The target is a lipocalin-like domain-containing protein from Flavobacteriaceae.

Target sequence: MVLNKIYFIIILLFYNYNNFSNCEDFKYGSYSINMENESEIYYQIERTKTSQIETNEYDEKVFYSIKWISDCSFIQKFDKNKMKLTDEMKMINNDGGIVVELLNKEDDNCILYQSYVKNFKELSLRNGMFCKINIKVKNK

Starting minibinder sequence: MTKRERRELIDRLFEILAFLEFLHFIARKLSGDDPNDPAVRILSAMIFTTKELIFFYLREGGELRGPFNQ

Computed backbone of the complex, before any changes:
Amino acid sequence: MVLNKIYFIIILLFYNYNNFSNCEDFKYGSYSINMENESEIYYQIERTKTSQIETNEYDEKVFYSIKWISDCSFIQKFDKNKMKLTDEMKMINNDGGIVVELLNKEDDNCILYQSYVKNFKELSLRNGMFCKINIKVKNK
Amino acid sequence: MTKRERRELIDRLFEILAFLEFLHFIARKLSGDDPNDPAVRILSAMIFTTKELIFFYLREGGELRGPFNQ
């Protein structure tokens, strides 16, 4: 029965590997953002467990606090302690913040997402893609 | 509608929103924080509708880009 125990271990490893969520590798780190219907607008983000910094092409920064609500979704709110909030940002924060749902991987480096203001999903729904940056790719 | 006219409309909607939120606060105080008070309920509905209009015009102006415009 030694071979059977070996097969059981292999099956458990395969089972655990297949049970990894699609989004596990995309929860934290550095990403570029591409919006659906946007040709070349890139935002860079740095996400930790509790915060996100979003940087546009002009090096202007937006600061968020983050709260994870499931394995593949989180709520982000503009951080009033780190930046001046516009009326729009204040309204968004007061209406539940921005829900971000990580969806299916596009490939090993990119994941599709959906975002919306919690209390105004239909009017604020956006689709986009997060792509890992600085992933040890040598440009030669 | 021009981009300037849309921005001016959004700004006026935020002014209306601030006024409605003030009236809602007053109604809450007068009702003892009763969420079922008729004035509180009506003002909540007006606030929600005003926010829907703001999001509609932000979306029309392309100002909901990225996760959200900066």

Every structure and outcome below is a computed prediction, and none has been confirmed by experiment.

The first mutant carries F48R, in the binder's second helix, and its predicted binding improves. The binder's Phe48 rests against the target's Phe120. Arginine keeps that contact and adds a hydrogen bond to the backbone of the target's Asn119. The likely advantage is that arginine does two jobs: its long stem can lie along an aromatic ring while its tip donates a hydrogen bond. Farther off, Pro67 in the binder's C-terminal tail also gains a contact with the target's Tyr113. This mutant becomes the incumbent, the design on which further swaps are made.

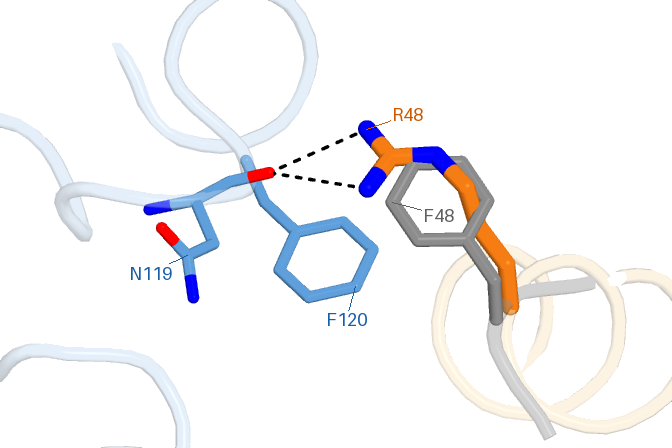
F48R beside the target's Asn119 and Phe120, with the old side chain in gray, the new one in orange and target residues in blue. Here and below, any dashes link polar atoms that lie close in one sampled model; only those that persist from model to model count as bonds in the text.

Modelled in complex with the target, the mutant with E52S and F68M is seemingly a weaker binder. In the binder's second helix, Glu52 lies against the target's Phe120 and Leu123, which the short serine scarcely reaches. In the tail, the binder's Phe68 sits on the target's Ile98 and Ser115, whereas methionine settles among the target's strand residues Tyr43, Glu54, Thr55, Asn56 and Val62. Either the thinner helix contact or the relocated tail could be responsible, and neither swap is kept.

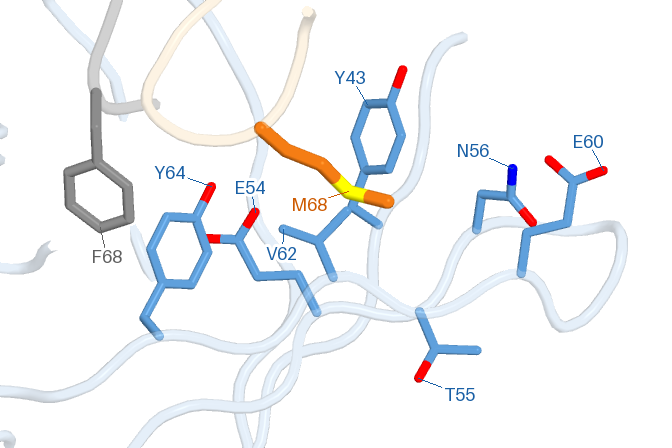
F68M near the target's Tyr43, Glu54, Thr55, Asn56 and Val62, with the old binder laid onto the new pose.

Introduced together into the incumbent, K51M and G66W are predicted to loosen binding. The binder's Lys51, in the second helix, lies against the target's Met91, Asp95 and Phe120 and forms a salt bridge with that aspartate. Methionine keeps the same neighbours but cannot pair charges. In the binder's tail, Gly66 makes only glancing contacts, while tryptophan reaches the target's Ile98, Ser115 and Val117, and the binder shifts its position. The lost salt bridge is a plausible cause, though the bulky ring may contribute. The incumbent stands.

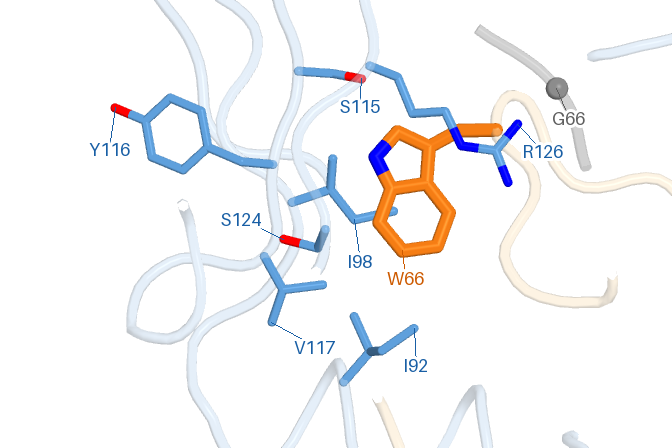
G66W with the target's Ile98, Ser115, Val117 and nearby residues.

After the tail swap R65G, predicted binding remains comparable. The binder's Arg65 only grazes the target's Tyr43, and glycine finds no steady partner, so this long side chain appears to contribute little. The contact between the binder's Pro67 and the target's Tyr113 also disappears without evident cost. With nothing gained, the incumbent is unchanged.

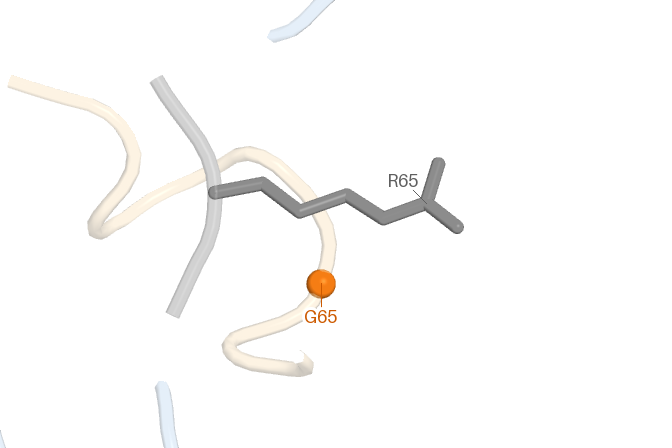
R65G, with the old binder laid onto the new pose and no target residue close enough to draw.

The mutant combining F14Y and Q70E is, as modelled, a far weaker binder. Phe14, in the binder's first helix, lies across the target's Asp87, Glu88 and Met91, while the binder's terminal Gln70 has no lasting contact. The mutant cannot be placed on the target with any confidence, so there are no new contacts to interpret. A tyrosine hydroxyl may be hard to accommodate in a snug site, or an added negative charge may be unwelcome near the target's acidic residues, but both ideas are conjecture. Both swaps are dropped.

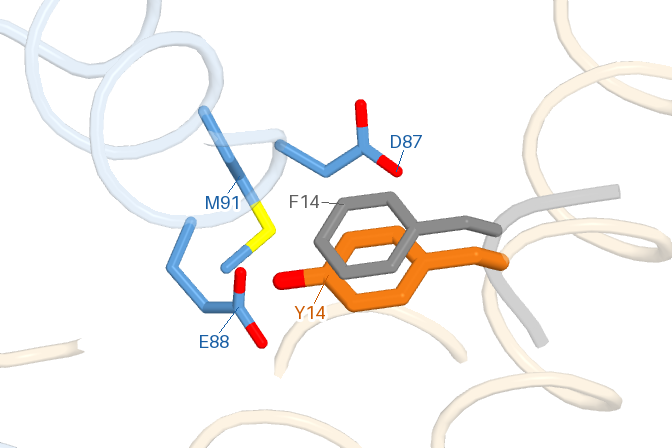
F14Y beside the target's Asp87, Glu88 and Met91.

Built into the incumbent, R59S and L64M preserve predicted binding. The binder's Arg59, in the second helix, only skims the target's Glu122, Leu123, Leu125 and Arg126, and serine retains a faint contact with the last of these. The binder's Leu64 makes a backbone hydrogen bond to the target's Arg126, whereas methionine merely brushes the target's Ile92 and Arg126. Neither original side chain seems essential in this setting, and the incumbent stays.

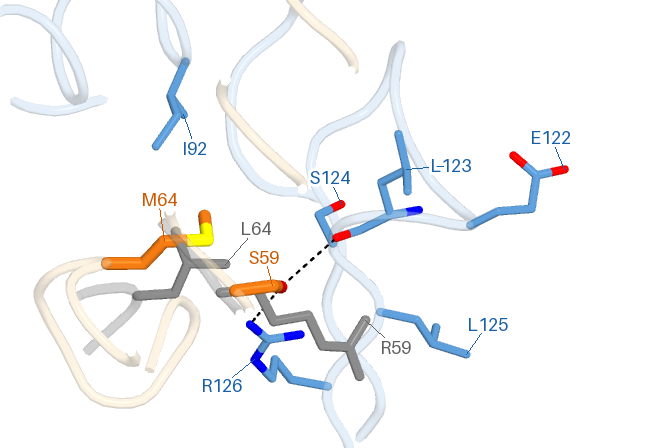
R59S and L64M with the target's Ile92 and its stretch from Glu122 to Arg126.

Computed binding after L58R, in the second helix, remains comparable. The binder's Leu58 leans on the target's Glu88. Arginine keeps that contact and adds a salt bridge, and the binder's Glu63 no longer sits close to the like charge of that target glutamate. These changes look favorable, and the contacts do not explain why they bring no gain. In general, an exposed salt bridge may do little more than repay the cost of drawing its charges out of water. Leucine is retained.

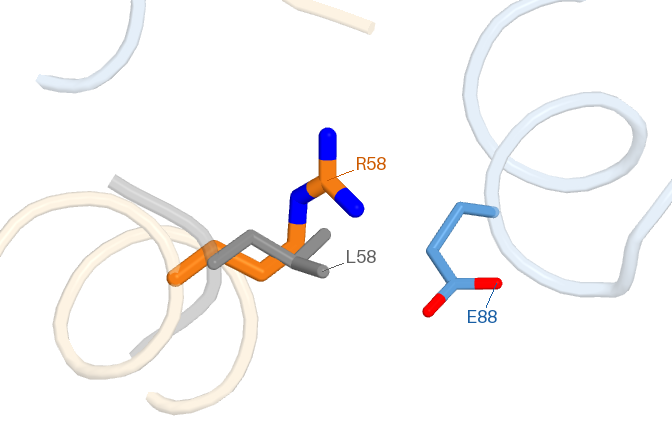
L58R next to the target's Glu88.

In the modelled complex, the R48I mutant appears to bind more weakly. Isoleucine cannot make the side-chain hydrogen bond that the binder's Arg48 offers to the backbone of the target's Asn119, and it hardly reaches the target's Phe120. Taken with the earlier phenylalanine, this suggests that hydrophobicity alone serves the position less well than length combined with a hydrogen bond donor. Arginine stays.

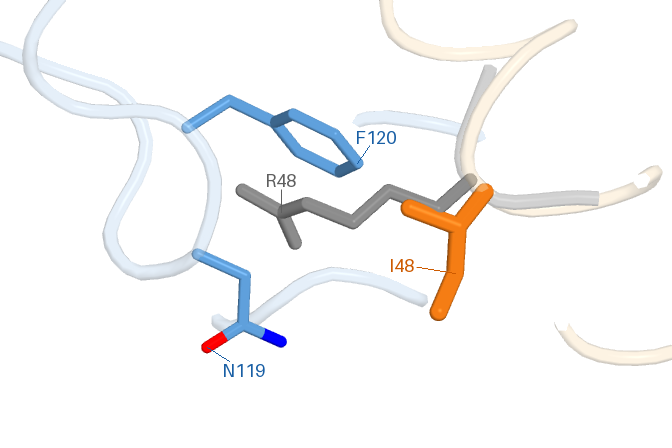
R48I beside the target's Asn119 and Phe120.

Placed in the incumbent's second helix, I54T loosens predicted binding. The binder's Ile54 touches the target's Met91, and so does threonine, so the contacts alone do not account for the loss. Chemistry offers a possible reason. Both side chains branch close to the backbone, but threonine is smaller and carries a hydroxyl, which leaves less nonpolar surface to cover a methionine. The swap is discarded.

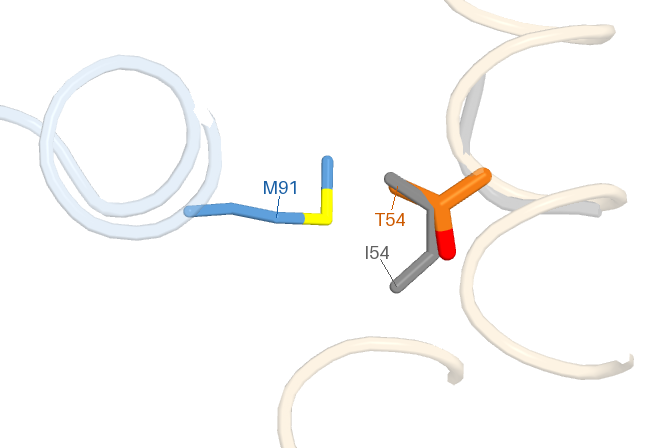
I54T next to the target's Met91.

With P67L, binding is predicted to stay much the same. The binder's Pro67 sits against the target's Ile33, Tyr113 and Phe130, with a backbone hydrogen bond to that tyrosine. Leucine goes instead to the target's Glu88 and Ile92, while the binder's Arg65 gains a backbone hydrogen bond to the target's Arg126. Such a thorough exchange of partners at no cost suggests that the tail has several similarly favorable resting places. The incumbent keeps its proline.

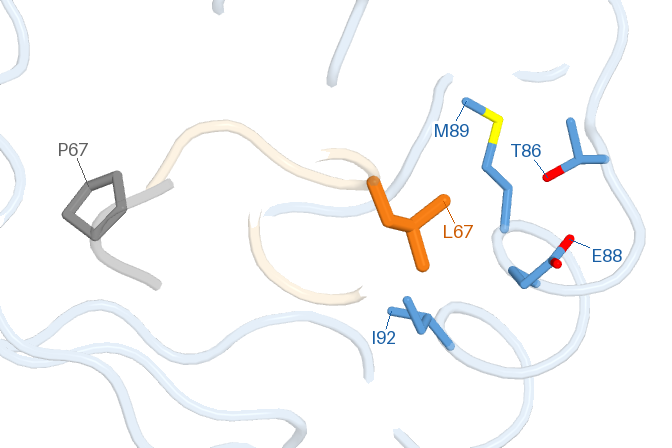
P67L near the target's Thr86, Glu88, Met89 and Ile92, with the old binder laid onto the new pose.

Modelled with the target, the mutant bearing F68T and N69H is seemingly no different as a binder. In the incumbent, Phe68 contacts the target's Ile98 and Ser115, and the binder's Asn69 forms a hydrogen bond with the target's Arg126. Threonine and histidine give these up for marginal contacts around the target's Glu54. In its present arrangement, this part of the tail apparently adds little. Neither swap is carried forward.

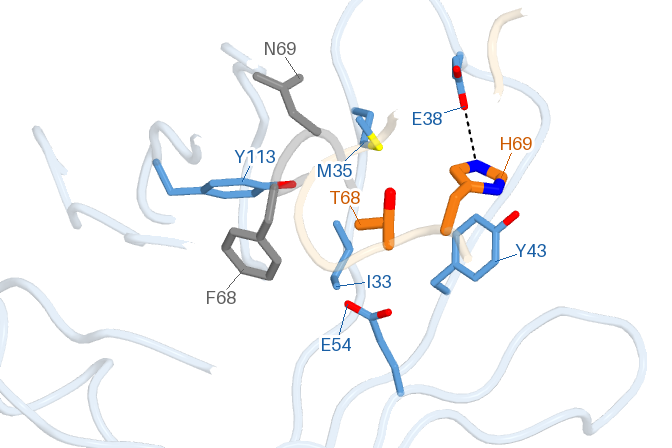
F68T and N69H near the target's Ile33, Tyr43, Glu54 and Tyr113, with the old binder laid onto the new pose.

Engineered into the incumbent, D33N preserves computed binding. The binder's Asp33 lies in a loop with no stable contact to the target, and asparagine makes none either. Removing a charge outside the interface seems to matter little here, and the incumbent remains as it is.

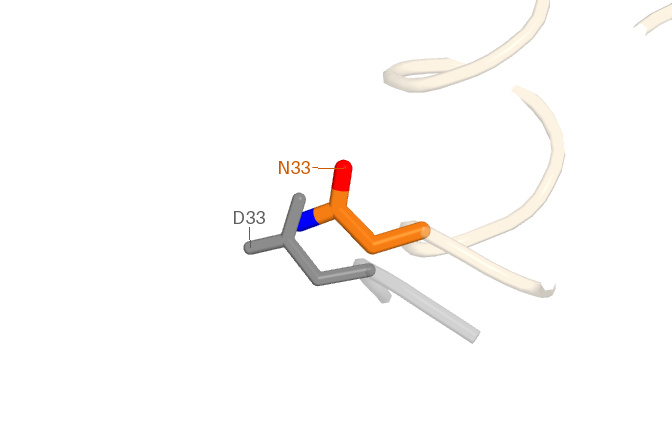
D33N, with no target residue near enough to be shown.

After the paired swaps R65G and G66N, predicted binding improves. The binder's Arg65 and Gly66 have only a light touch on the target. In the mutant, the backbone of Gly65 forms a hydrogen bond with the target's Arg126, and the binder's Asn66 forms one with the target's Tyr43. The binder also moves, bringing its Pro67 onto the target's Val62 and its Phe68 onto the target's Thr55 and Asn56. Since R65G alone makes no difference, the asparagine appears to be needed, although it may rely on the flexible glycine beside it. The mutant becomes the incumbent, carrying both swaps along with F48R.

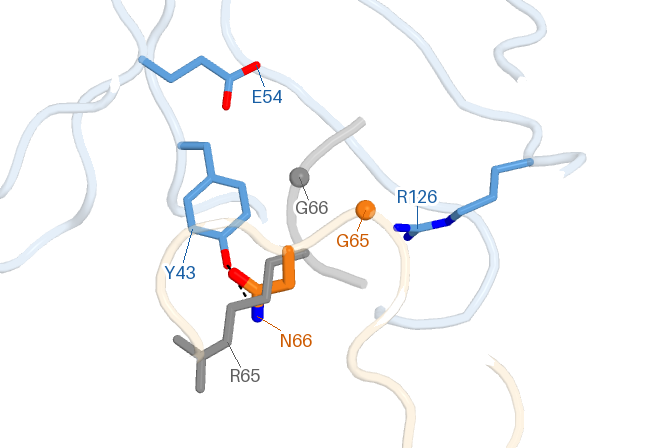
R65G and G66N with the target's Tyr43, Glu54 and Arg126.

The mutant with F55M and P67D is modelled as a weaker binder than this new incumbent. The binder's Phe55, in the second helix, sits in a hydrophobic patch formed by the target's Met91, Ile92, Val117 and Phe120. Methionine keeps most of the patch but trades the target's Ile92 for Leu123. In the tail, replacing Pro67 with aspartate gives up the target's Val62 and gains a salt bridge to its Arg126, but brings a negative charge near its Glu38. The hydrogen bond from the binder's Asn66 also disappears. Either swap could explain the loss, and neither is kept.

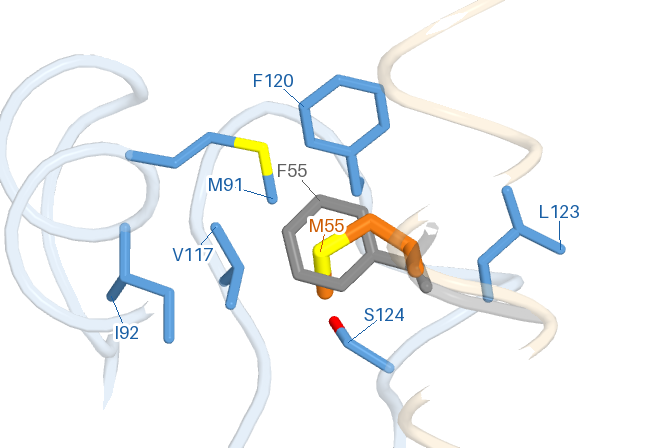
F55M among the target's Met91, Ile92, Val117, Phe120 and Leu123.

Introduced into the incumbent, L58A is expected to loosen binding. Alanine loses the contact that the binder's Leu58 makes with the target's Glu88. The binder repositions, and its Leu64 and Gly65 lose their backbone hydrogen bonds to the target's Arg126. Recall that arginine is tolerated here in the earlier incumbent. What seems to matter is a side chain long enough to lie against the glutamate, whether or not it is charged. Leucine stays.

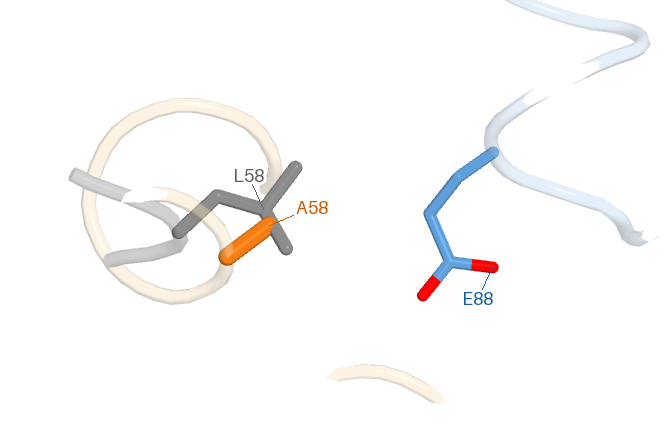
L58A next to the target's Glu88.

Predicted binding after F14L and N66F deteriorates sharply. Leucine in place of the binder's Phe14 still meets the target's Asp87 and Glu88 but loses its Met91, which the binder's Leu17 now contacts. Phenylalanine in place of the binder's Asn66 forfeits the hydrogen bond to the target's Tyr43 and only grazes its Arg126. The binder shifts, and the tail loses contacts with the target's Val62 and Thr55. Both mutants that replace the binder's Phe14 fare far worse, which points to that ring, but each carries a second swap. The incumbent stands.

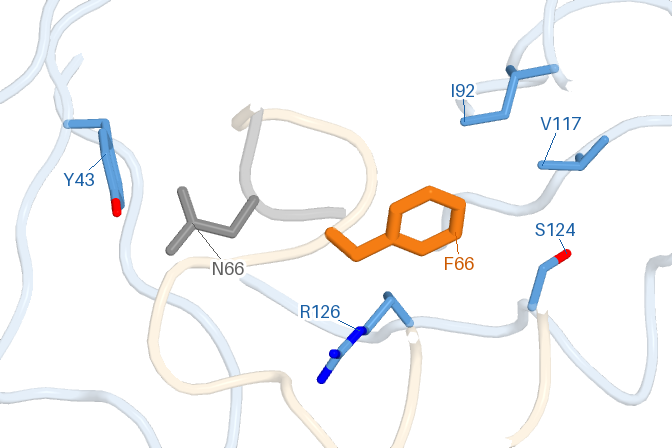
N66F with the target's Tyr43, Ile92, Val117, Ser124 and Arg126.

Modelled on the target, the F68T mutant is seemingly a weaker binder. The binder's Phe68 now nestles among the target's Tyr43, Glu54, Thr55, Asn56, Glu60, Lys61 and Val62. Threonine goes elsewhere, forming hydrogen bonds with the target's Glu54, Tyr64, Gln76 and Ser115, while the binder moves and its Gly65 and Asn66 lose theirs. The same swap, paired with N69H, is harmless in the earlier incumbent. The ring has probably become valuable because the tail now seats it on the target's strands, a reminder that tolerance depends on background. Phenylalanine is retained.

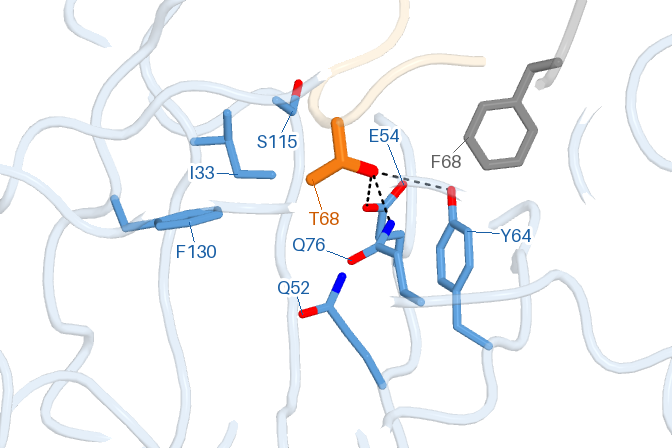
F68T near the target's Glu54, Tyr64, Gln76, Ser115 and Phe130, with the old binder laid onto the new pose.

Engineered into the incumbent's C-terminus, Q70M tightens predicted binding. The binder's Gln70 rests on Thr86 in a target loop, whereas methionine lies against Glu88, Met89 and Ile92 on a target helix. Methionine is about as long and flexible as glutamine but is nonpolar, which probably suits this largely hydrophobic surface. The swap is kept.

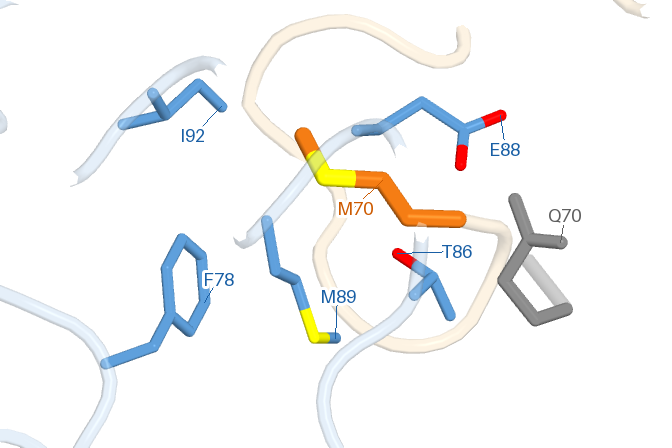
Q70M near the target's Thr86, Glu88, Met89 and Ile92, with the old binder laid onto the new pose.

The best design overall combines F48R, R65G, G66N and Q70M. It is predicted to bind far better than the starting design, and its interface is modelled with confidence.

Final sequence: MTKRERRELIDRLFEILAFLEFLHFIARKLSGDDPNDPAVRILSAMIRTTKELIFFYLREGGELGNPFNM

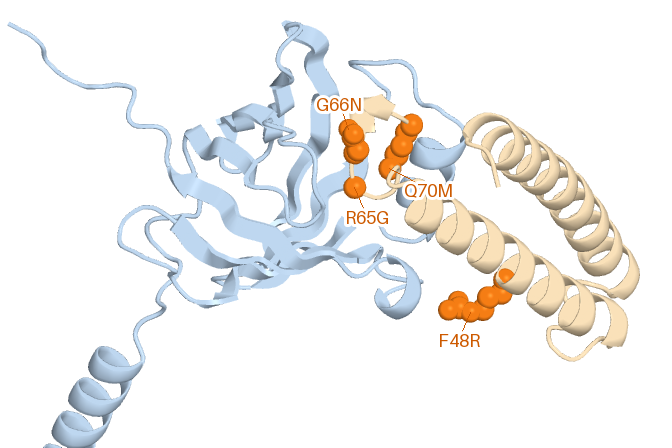
The whole final complex, with the target in pale blue, the binder in pale orange and the side chains changed by F48R, R65G, G66N and Q70M as orange spheres.

For this target, the predictions favor a binder whose helices cover the hydrophobic surface formed by the target's Met91, Ile92, Val117 and Phe120. The binder does so with aromatic rings at positions 14 and 55 and a nonpolar side chain at 54, though only position 54 is tested alone. Around this core, long side chains are favored: arginine at binder position 48 to reach the backbone of the target's Asn119, and a residue at 58 that extends to the target's Glu88. The binder's Lys51, paired with the target's Asp95, and the binder's Glu52 also seem worth keeping, on the less direct evidence of double swaps.

In the binder's tail, the predictions favor Gly65 with a hydrogen-bonding Asn66 facing the target's Tyr43, an aromatic ring at 68 against the target's strands, and methionine at 70 beside the target's Met89 and Ile92. They disfavor shortening binder positions 48 and 58, or putting a small polar residue at 54 or at a well-seated 68, and they make replacing the binder's Phe14 look especially risky. New salt bridges and hydrogen bonds do not guarantee a predicted gain, particularly when they come at the expense of existing close contacts.